Q: The target is a DUF1858 domain-containing protein from Lactobacillaceae: MSQKVIDFEVPIHQLAQEYPDFVDIMYSIGFTKIKVPGMLNTVGKIINLKKGSKAMGIPQDKIAQAFEERGYELKNYDQ

The starting binder is an antibody Fv: VH: QVQLVQSGAEVKKPGASVKVSCKASGYTFSTLPINWVRQAPGQGLEWMGWIRLNTGKTNYAQKVQGRVTMTADTSTSTAYMDLRSLRSDDTAVYYCARHLNITTGGTLTKEVVWGQGTTVTVSS VL: DIVMTQTPLSLSVTPGQPASISCKSSQSLTDLEGYIYLYWYLQKPGQPPQLLIYEASKRASGVPDRFSGSGSGTDFTLKISRVEAEDVGIYYCMQTRDLSFTFGQGTKVEIK

Structure prediction before any mutation:
């Protein structure tokens, strides 16, 4: 059976392509720039969740909790 | 089939420490935290904090910050809660629990699991 | 911390009659996408708590449809359409909007 996994070290663009609810979950916790037109196809190809957490001032634990509550497992999450 | 089995009852004097264990069995590998919740006699539930077994990362309730340490041993799938400088108002049943926080799209609600509870009595 | 306030703290109900429990939070539990971080738990006598409702209104697996939850923002309600003997216990609301979770004080439901 396939497992839903959020890898904190892959580009945000890749996660958004892989999981249909990824963008909405990120928006729900305050990553509002993720819905800015063009952002995923530019910045989202460069940054991962660790860098996005730092840039937006949203603790990695808040991101982790949001995805865990929706049934995801986490990878490369350590802060 | 996940079960959380806790250590046995404890009787302590004020100023002592207690360490309660919570062993997971039937465990499917997960990053989800183990939560600790206590309940004083005749009182409501009080969340104490959580620990992630795979990283040892913790988050403590403010009321117990500075007196509690939560640890994990991944080789035995066991979480521990150590409460120091015990007072009589720490007398309670202490529970560990998994999956307290499931929301939209969660397929894991039937996997919300609580330990059986550990009674800690603090008396002079 | 987000403060969770339940009313009433105690209910005595004739079997087959409805019951209603209010839970109010000191901050909104509804996020930017409309997700609601509000849970209801039941603790039967001598047992650990069990999950009844998640996301304010969604029943957990195996929970009878006589239990229903509603509300958003800061005001939430749990209703039992017909109270049965097995529904006796203490009902708690709980929030997970913060990293630090909090419970309401509990509402004891008894049968007359």
């Amino acid at each position: 059976m396939s497992q839903k996994v959020i890898d904190f070290e892959v580009p945000i663009h890749q996660l958004a392509q892989e999981y249909p609810d990824f963008v909405d979950i990120m928006y729900s916790i305050g990553f509002t720039k993720i819905k800015v037109p063009g952002m995923l196809n530019t910045v989202g190809k460069i940054i991962n969740l660790k860098k996005g957490s730092k840039a937006m001032g949203i603790p990695q634990d808040k991101i982790a909790q949001a995805f865990e509550e929706r049934g995801y497992e986490l990878k490369n999450y350590d802060q | 089939q996940v079960q959380l089995v806790q250590s046995g009852a404890e009787v302590k004097k004020p100023g002592a420490s207690v360490k309660v264990s919570c062993k997971a069995s039937g465990y499917t590998f997960s990053t989800l935290p183990i939560n600790w919740v206590r309940q004083a006699p005749g009182q409501g539930l009080e969340w104490m904090g959580w620990i992630r077994l795979n990283t040892g990362k913790t988050n403590y309730a403010q009321k117990v910050q500075g007196r509690v340490t939560m640890t994990a041993d991944t080789s035995t799938s066991t979480a521990y809660m150590d409460l120091r400088s015990l007072r009589s108002d720490d007398t309670a049943v202490y529970y560990c629990a998994r999956h307290l926080n499931i929301t939209t799209g969660g397929t894991l609600t039937k996997e919300v699991v609580w330990g059986q509870g550990t009674t800690v009595t603090v008396s002079s | 911390d987000i403060v969770m306030t339940q009313t009433p703290l105690s209910l005595s109900v004739t079997p087959g009659q409805p019951a209603s429990i209010s839970c109010k939070s000191s901050q909104s539990l509804t996020d930017l996408e409309g997700y609601i971080y509000l849970y209801w738990y039941l603790q039967k006598p001598g047992q650990p708590p069990q999950l009844l409702i998640y996301e304010a209104s969604k029943r957990a697996s195996g929970v009878p449809d006589r239990f229903s939850g509603s509300g958003s923002g800061t005001d939430f309600t749990l209703k039992i359409s017909r109270v049965e003997a097995e529904d006796v216990g203490i009902y708690y609301c709980m929030q997970t909007r913060d990293l630090s979770f909090t419970f309401g004080q509990g509402t004891k439901v008894e049968i007359k």

Where do they meet?

A: At a largely helical, acidic patch around target D61, Q65, E68 and E69, flanked by Y27, R70 and Y77. All structures and binding outcomes here are computed predictions, not measurements. Binder residues are marked HC (heavy chain) or LC (light chain), and unmarked residues are the target's. Numbering is sequential along each chain. The baseline is the best design so far.

Q: HC R52, in CDR-H2, forms a salt bridge with E68 and rests against Y77. Does HC R52S hurt binding?

A: Yes, predicted binding suffers badly, and no reliable pose emerges. Serine probably lacks both the reach and the charge to hold E68.

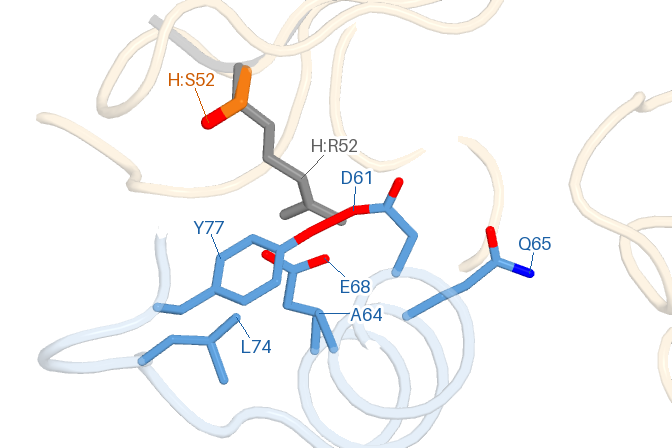
HC R52S is overlaid on the earlier pose near E68 and Y77, with the old side chain gray, the new one orange and target residues blue. Throughout, dashed lines are the polar contacts of just the one model drawn; the text counts only contacts that most of the models share.

Q: HC N101, in CDR-H3, touches and hydrogen-bonds to E69. How does HC N101D compare with the baseline?

A: Its predicted affinity falls far short, with no dependable pose. Aspartate keeps the size but adds a negative charge that E69 likely repels.

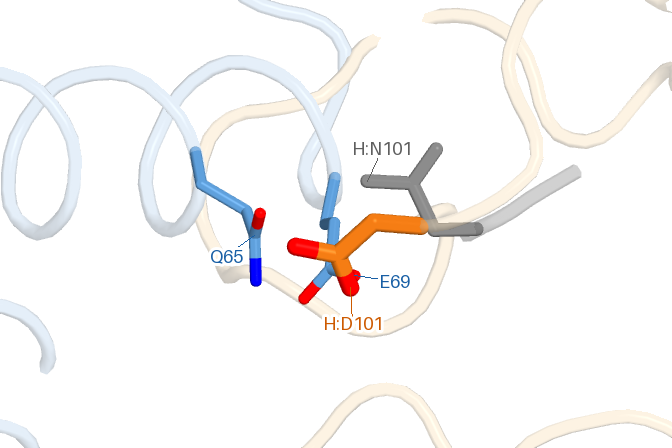
HC N101D is overlaid on the earlier pose beside Q65 and E69.

Q: LC Y35, in CDR-L1, lies against R70, and LC L99, in CDR-L3, against D61 and Q65. Describe how LC Y35S+L99H binds.

A: Far more weakly, the prediction says, and its placement is uncertain. Lost packing at either position could be responsible.

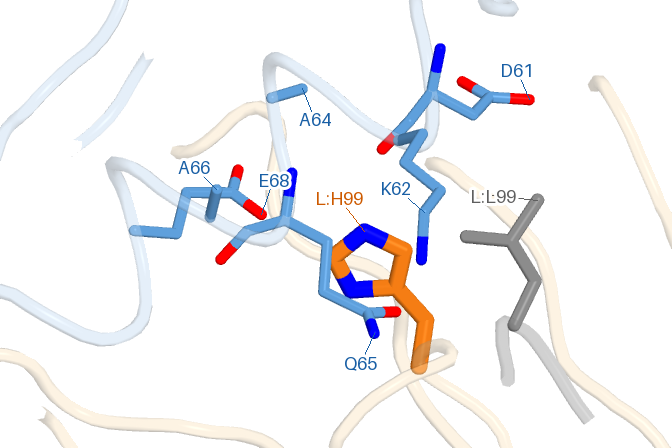
LC L99H is overlaid on the earlier pose near D61 and Q65.

Q: HC K57, in CDR-H2, forms a salt bridge with D61. HC T103, in CDR-H3, touches E69, and their backbones share a hydrogen bond. Would HC K57S+T103P be expected to raise or lower binding?

A: Raise it, most likely, and both mutations enter the baseline. HC S57 hydrogen-bonds to D61, while HC P103 has no lasting target contact. Elsewhere, HC T55 meets D78 and LC Y35 bonds to the E69 backbone. Proline may stiffen the loop usefully, but neither mutation can be credited alone.

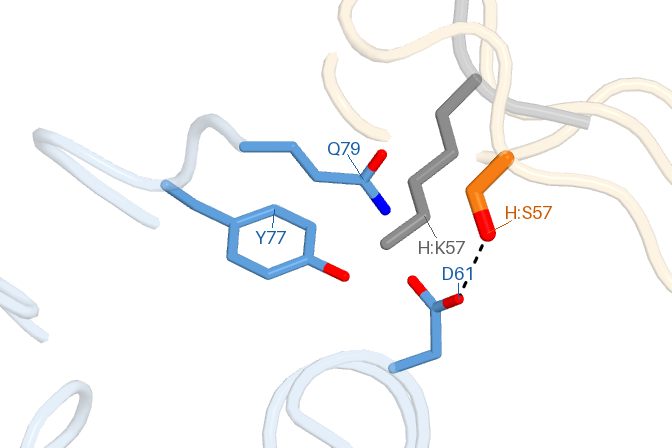
HC K57S is shown with D61, Y77 and Q79.

Q: HC R52 now pairs with both D61 and E68 and still touches Y77. HC I102, in CDR-H3, only grazes E68 and E69. Does HC R52F+I102K hurt binding?

A: Yes, severely in the prediction, which yields no trustworthy pose. Losing the arginine's salt bridges is a plausible cause, though the lysine may contribute.

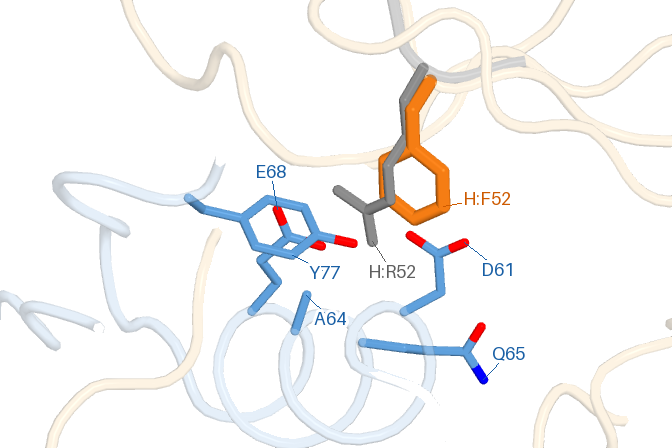
HC R52F is overlaid on the earlier pose near D61, E68 and Y77.

Q: HC L32, in CDR-H1, leans on E68. How does HC L32R compare in affinity?

A: It is predicted to outperform the baseline and replaces it. Arginine keeps that contact, hydrogen-bonds to the backbones of E68 and Y72, and forms a salt bridge with E73. The pose shifts: HC K110 pairs with E69, HC N101 moves its packing from E69 to G71, and LC E33 leaves Y27. A long, positive side chain seems better suited than leucine to this acidic edge.

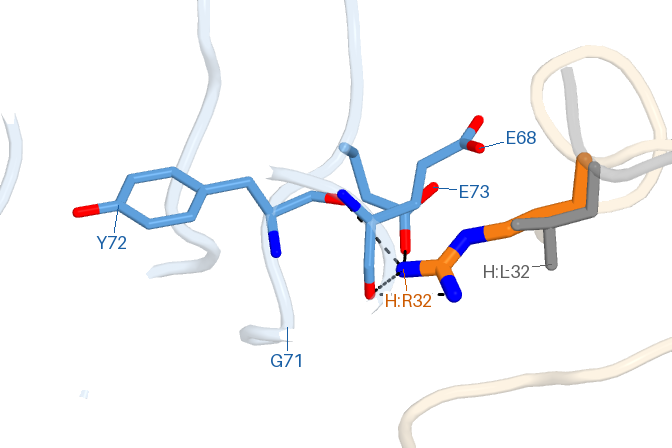
HC L32R is shown with E68, Y72 and E73.

Q: HC H99, in CDR-H3, makes no consistent target contact. Describe how HC H99R binds.

A: About as the baseline does, by prediction, so it is not kept. It gains a salt bridge with E69, perhaps of little value because HC K110 already supplies one.

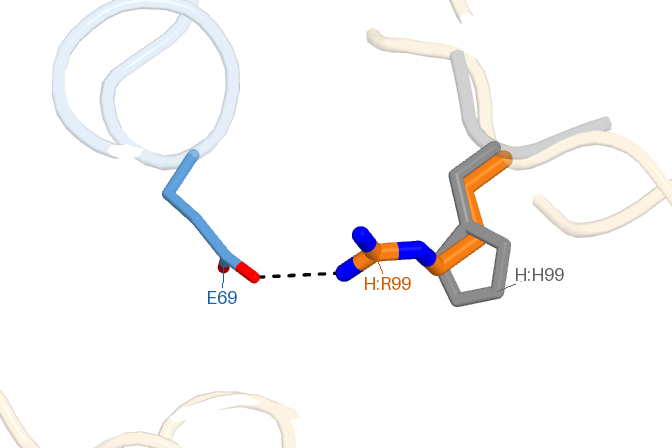
HC H99R is shown with E69.

Q: HC R52 holds D61, E68 and Y77. LC Y35 now hydrogen-bonds to E69 and lies against E69 and R70. Would HC R52K + LC Y35K raise or lower binding?

A: A steep drop is expected, and no reliable pose is found. Lysine may mimic the arginine poorly, or be repelled by R70 where it replaces the tyrosine; this design cannot separate the two.

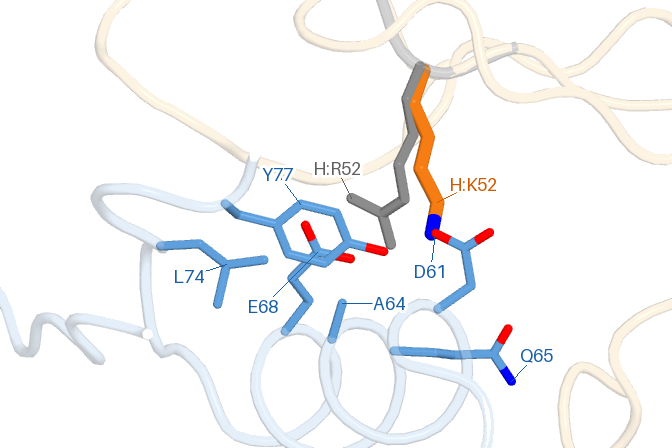
HC R52K is overlaid on the earlier pose near D61, E68 and Y77.

Q: LC F101, in CDR-L3, presses against Q65. Does LC F101P hurt binding?

A: Yes, the predicted loss is large, and the pose is unresolved. Proline removes the aromatic surface and may also distort the loop, whose backbone bonds to Q65.

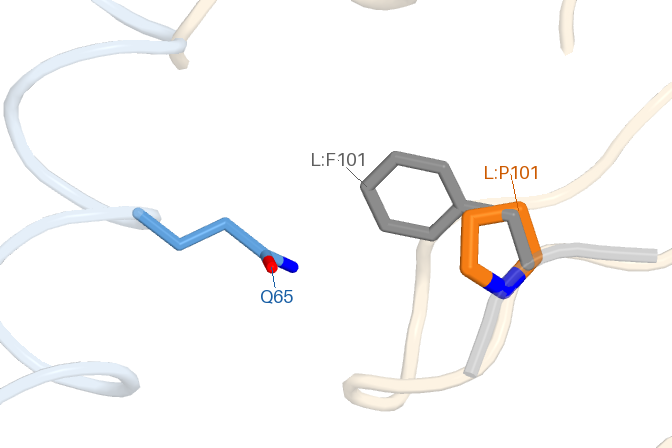
LC F101P is overlaid on the earlier pose beside Q65.

Q: HC S57 hydrogen-bonds to D61 and Q79. How does the reversal, HC S57K, compare?

A: Its predicted affinity closely matches the baseline, so serine stays. Lysine forms salt bridges with D61 and D78, but HC N54 loses a bond to the Y77 backbone and HC T55 leaves D78. These changes may cancel out.

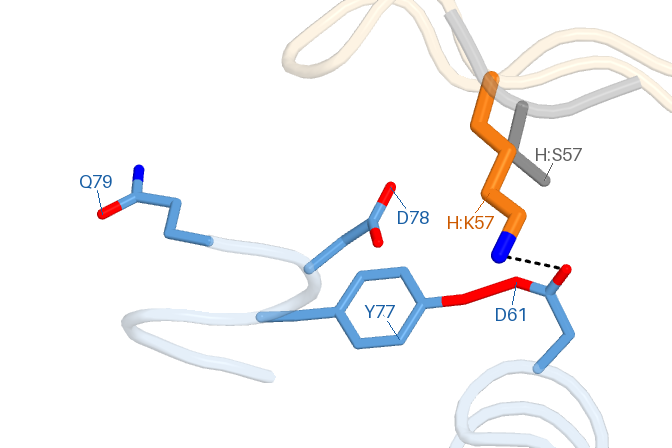
HC S57K is shown with D61, D78 and Q79.

Q: LC Y35 covers E69 and R70, bonding to the side chain and backbone of E69. Describe how LC Y35T binds.

A: Much more weakly than the baseline, as modelled. Threonine touches and hydrogen-bonds to R70 but no longer reaches E69, suggesting that a small polar group cannot replace the ring.

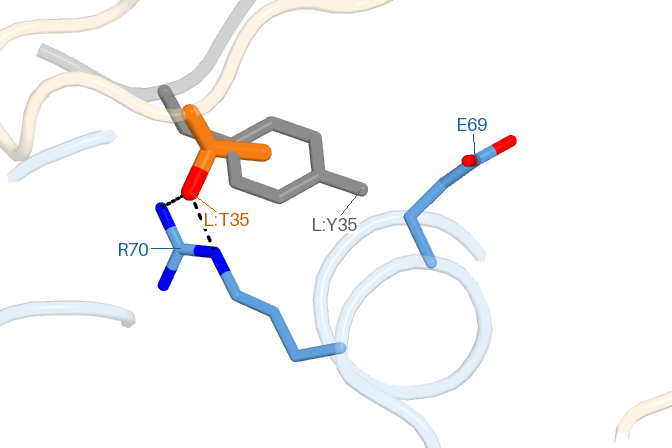
LC Y35T is shown with E69 and R70.

Q: HC R52 spans D61 and E68 beside Y77. Would HC R52K alone raise or lower binding?

A: Lower it sharply, according to the prediction, with no convincing pose. Positive charge is apparently not enough. Arginine's broad, flat tip can engage both acids and lie against a ring, which lysine probably cannot match.

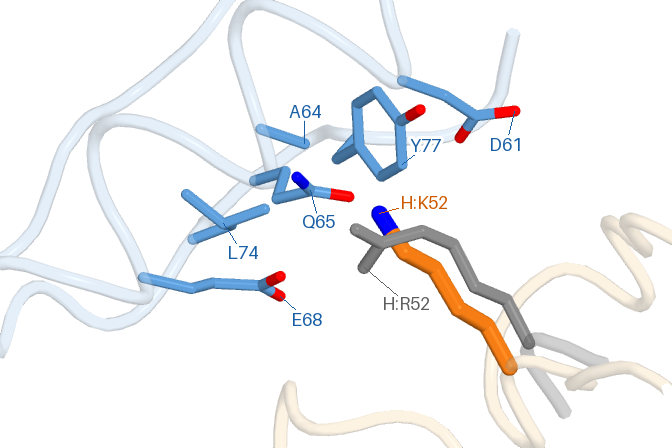
HC R52K is overlaid on the earlier pose among D61, E68 and Y77.

Q: LC Y35 offers hydrogen bonds to E69 and packing against E69 and R70. Does LC Y35F hurt binding?

A: No, it is predicted to help, and it joins the baseline. Phenylalanine keeps the packing without the hydrogen bonds, and HC T31 gains contact with Y77. The ring appears to be what matters; the hydroxyl's bonds may not repay the cost of removing it from water.

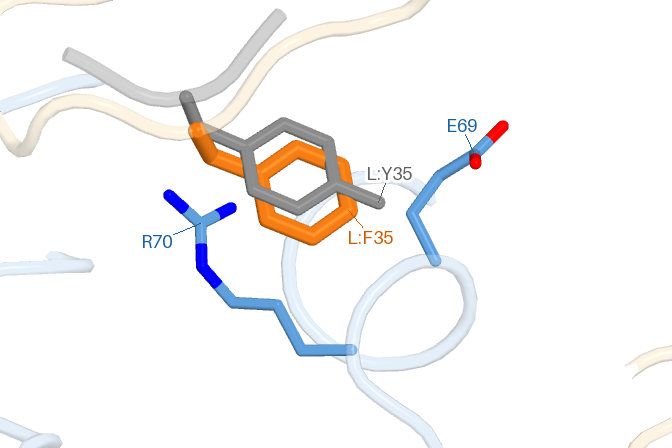
LC Y35F is shown with E69 and R70.

Q: LC F35 now rests on E69 and R70. How does LC F35D compare?

A: It falls far short in predicted affinity, despite a salt bridge with R70. Its E69 contact disappears and the pose shifts, costing HC R32 its bonds to the target backbone and HC T31 its contact with Y77. Losing the ring and placing an acid near E69 probably outweigh the new pairing.

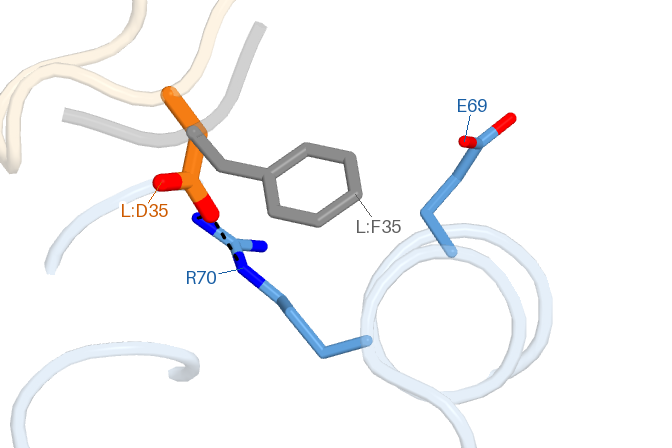
LC F35D is shown with E69 and R70.

Q: HC N54, in CDR-H2, just brushes Y77. Describe how HC N54H binds.

A: Its computed binding is about level with the baseline, which stands. Histidine lies against Y77 and bonds to its backbone, but HC T31 and HC T55 lose that residue, apparently an even trade.

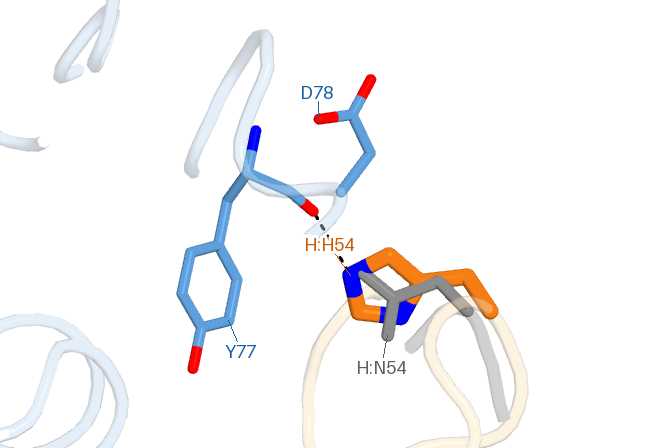
HC N54H is shown with Y77 and D78.

Q: HC G106, in CDR-H3, has no stable contact with the target. Would HC G106D raise or lower binding?

A: It is expected to lower it. Aspartate makes no stable contact either, so direct interactions do not explain this. HC N101 and HC P103 gain contact with E69, while HC K110 loses part of its hold there and HC T31 leaves Y77. Replacing the flexible glycine may reshape the loop.

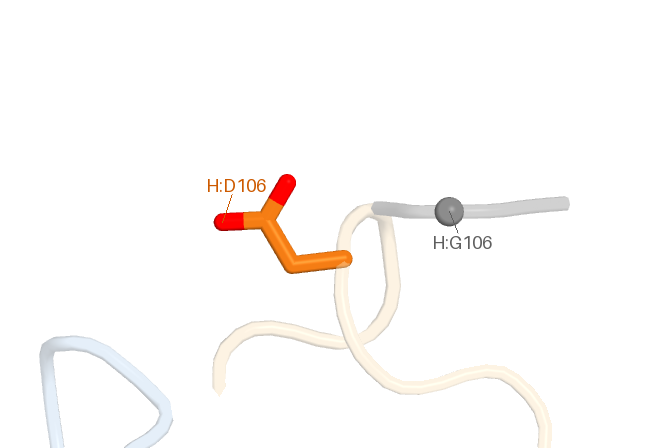
HC G106D is shown with the old binder overlaid on the new pose and no target residue near enough to draw.

Q: LC F35 contacts E69 and R70, and LC L99 contacts D61 and Q65. Does LC F35Y+L99F hurt binding?

A: Yes, predicted binding drops greatly. Tyrosine regains its E69 bonds and LC F99 additionally touches K62, but hydrogen bonds from LC R97 to K62 and LC D31 to S28 vanish, as does HC K110's packing on E69. Tyrosine alone is already less favored, and the larger drop suggests that extra bulk at LC 99 adds a cost.

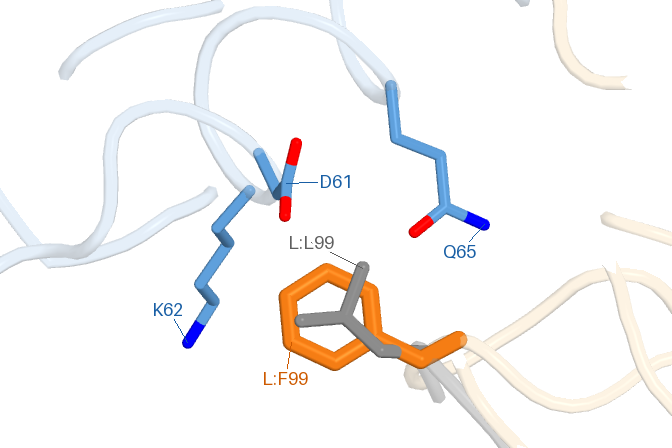
LC L99F is shown with D61, K62 and Q65.

Q: HC R52 still bridges D61 and E68 and touches Y77. How does HC R52F alone compare?

A: It falls far below the baseline in predicted affinity, without a dependable pose. A ring might suit Y77, but it cannot pair with either acid.

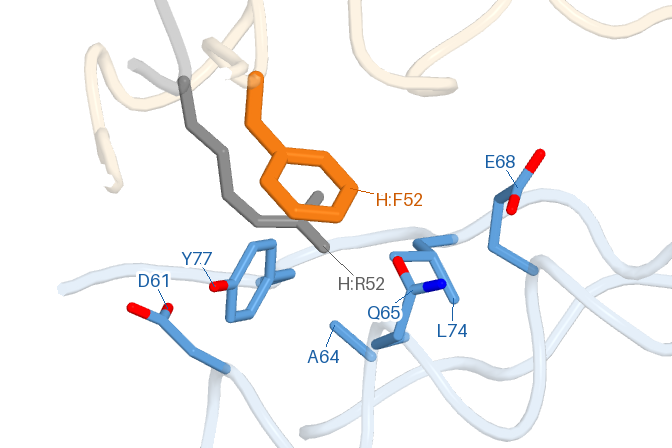
HC R52F is shown with D61, E68 and Y77.

Q: Which design is best overall?

A: The one carrying HC L32R+K57S+T103P and LC Y35F. It is predicted to bind far better than the start, with a confidently modelled interface: VH: QVQLVQSGAEVKKPGASVKVSCKASGYTFSTRPINWVRQAPGQGLEWMGWIRLNTGSTNYAQKVQGRVTMTADTSTSTAYMDLRSLRSDDTAVYYCARHLNIPTGGTLTKEVVWGQGTTVTVSS VL: DIVMTQTPLSLSVTPGQPASISCKSSQSLTDLEGFIYLYWYLQKPGQPPQLLIYEASKRASGVPDRFSGSGSGTDFTLKISRVEAEDVGIYYCMQTRDLSFTFGQGTKVEIK

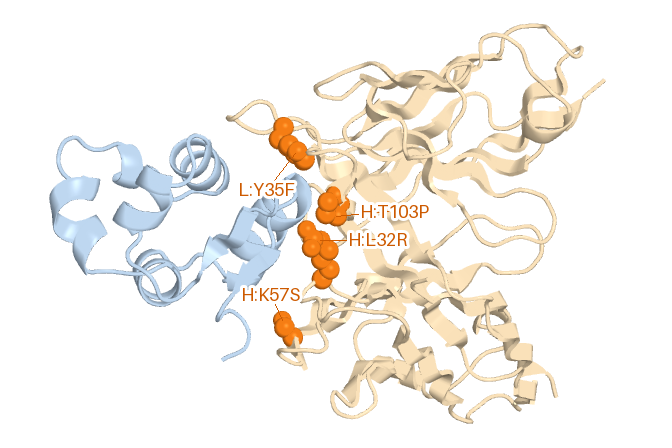
The final complex shows the target in pale blue, the binder in pale orange and the side chains that differ from the start as orange spheres.

Q: What does this target want from a binder?

A: The predictions favor arginines facing its acids: HC R52 for D61 and E68, and HC R32 for E73 and the nearby backbone. They favor an aromatic ring at LC 35 over E69 and R70, preferably phenylalanine, and keeping LC L99 and LC F101 against Q65. HC K110 pairs with E69 in the best design, while HC 54, HC 57 and HC 99 tolerate the alternatives tried without gaining from them.

They disfavor serine, phenylalanine and even lysine at HC 52, a small side chain at LC 35, proline at LC 101 and probably added bulk at LC 99. Above this acidic surface, they also favor keeping aspartate out of HC 101, HC 106 and LC 35.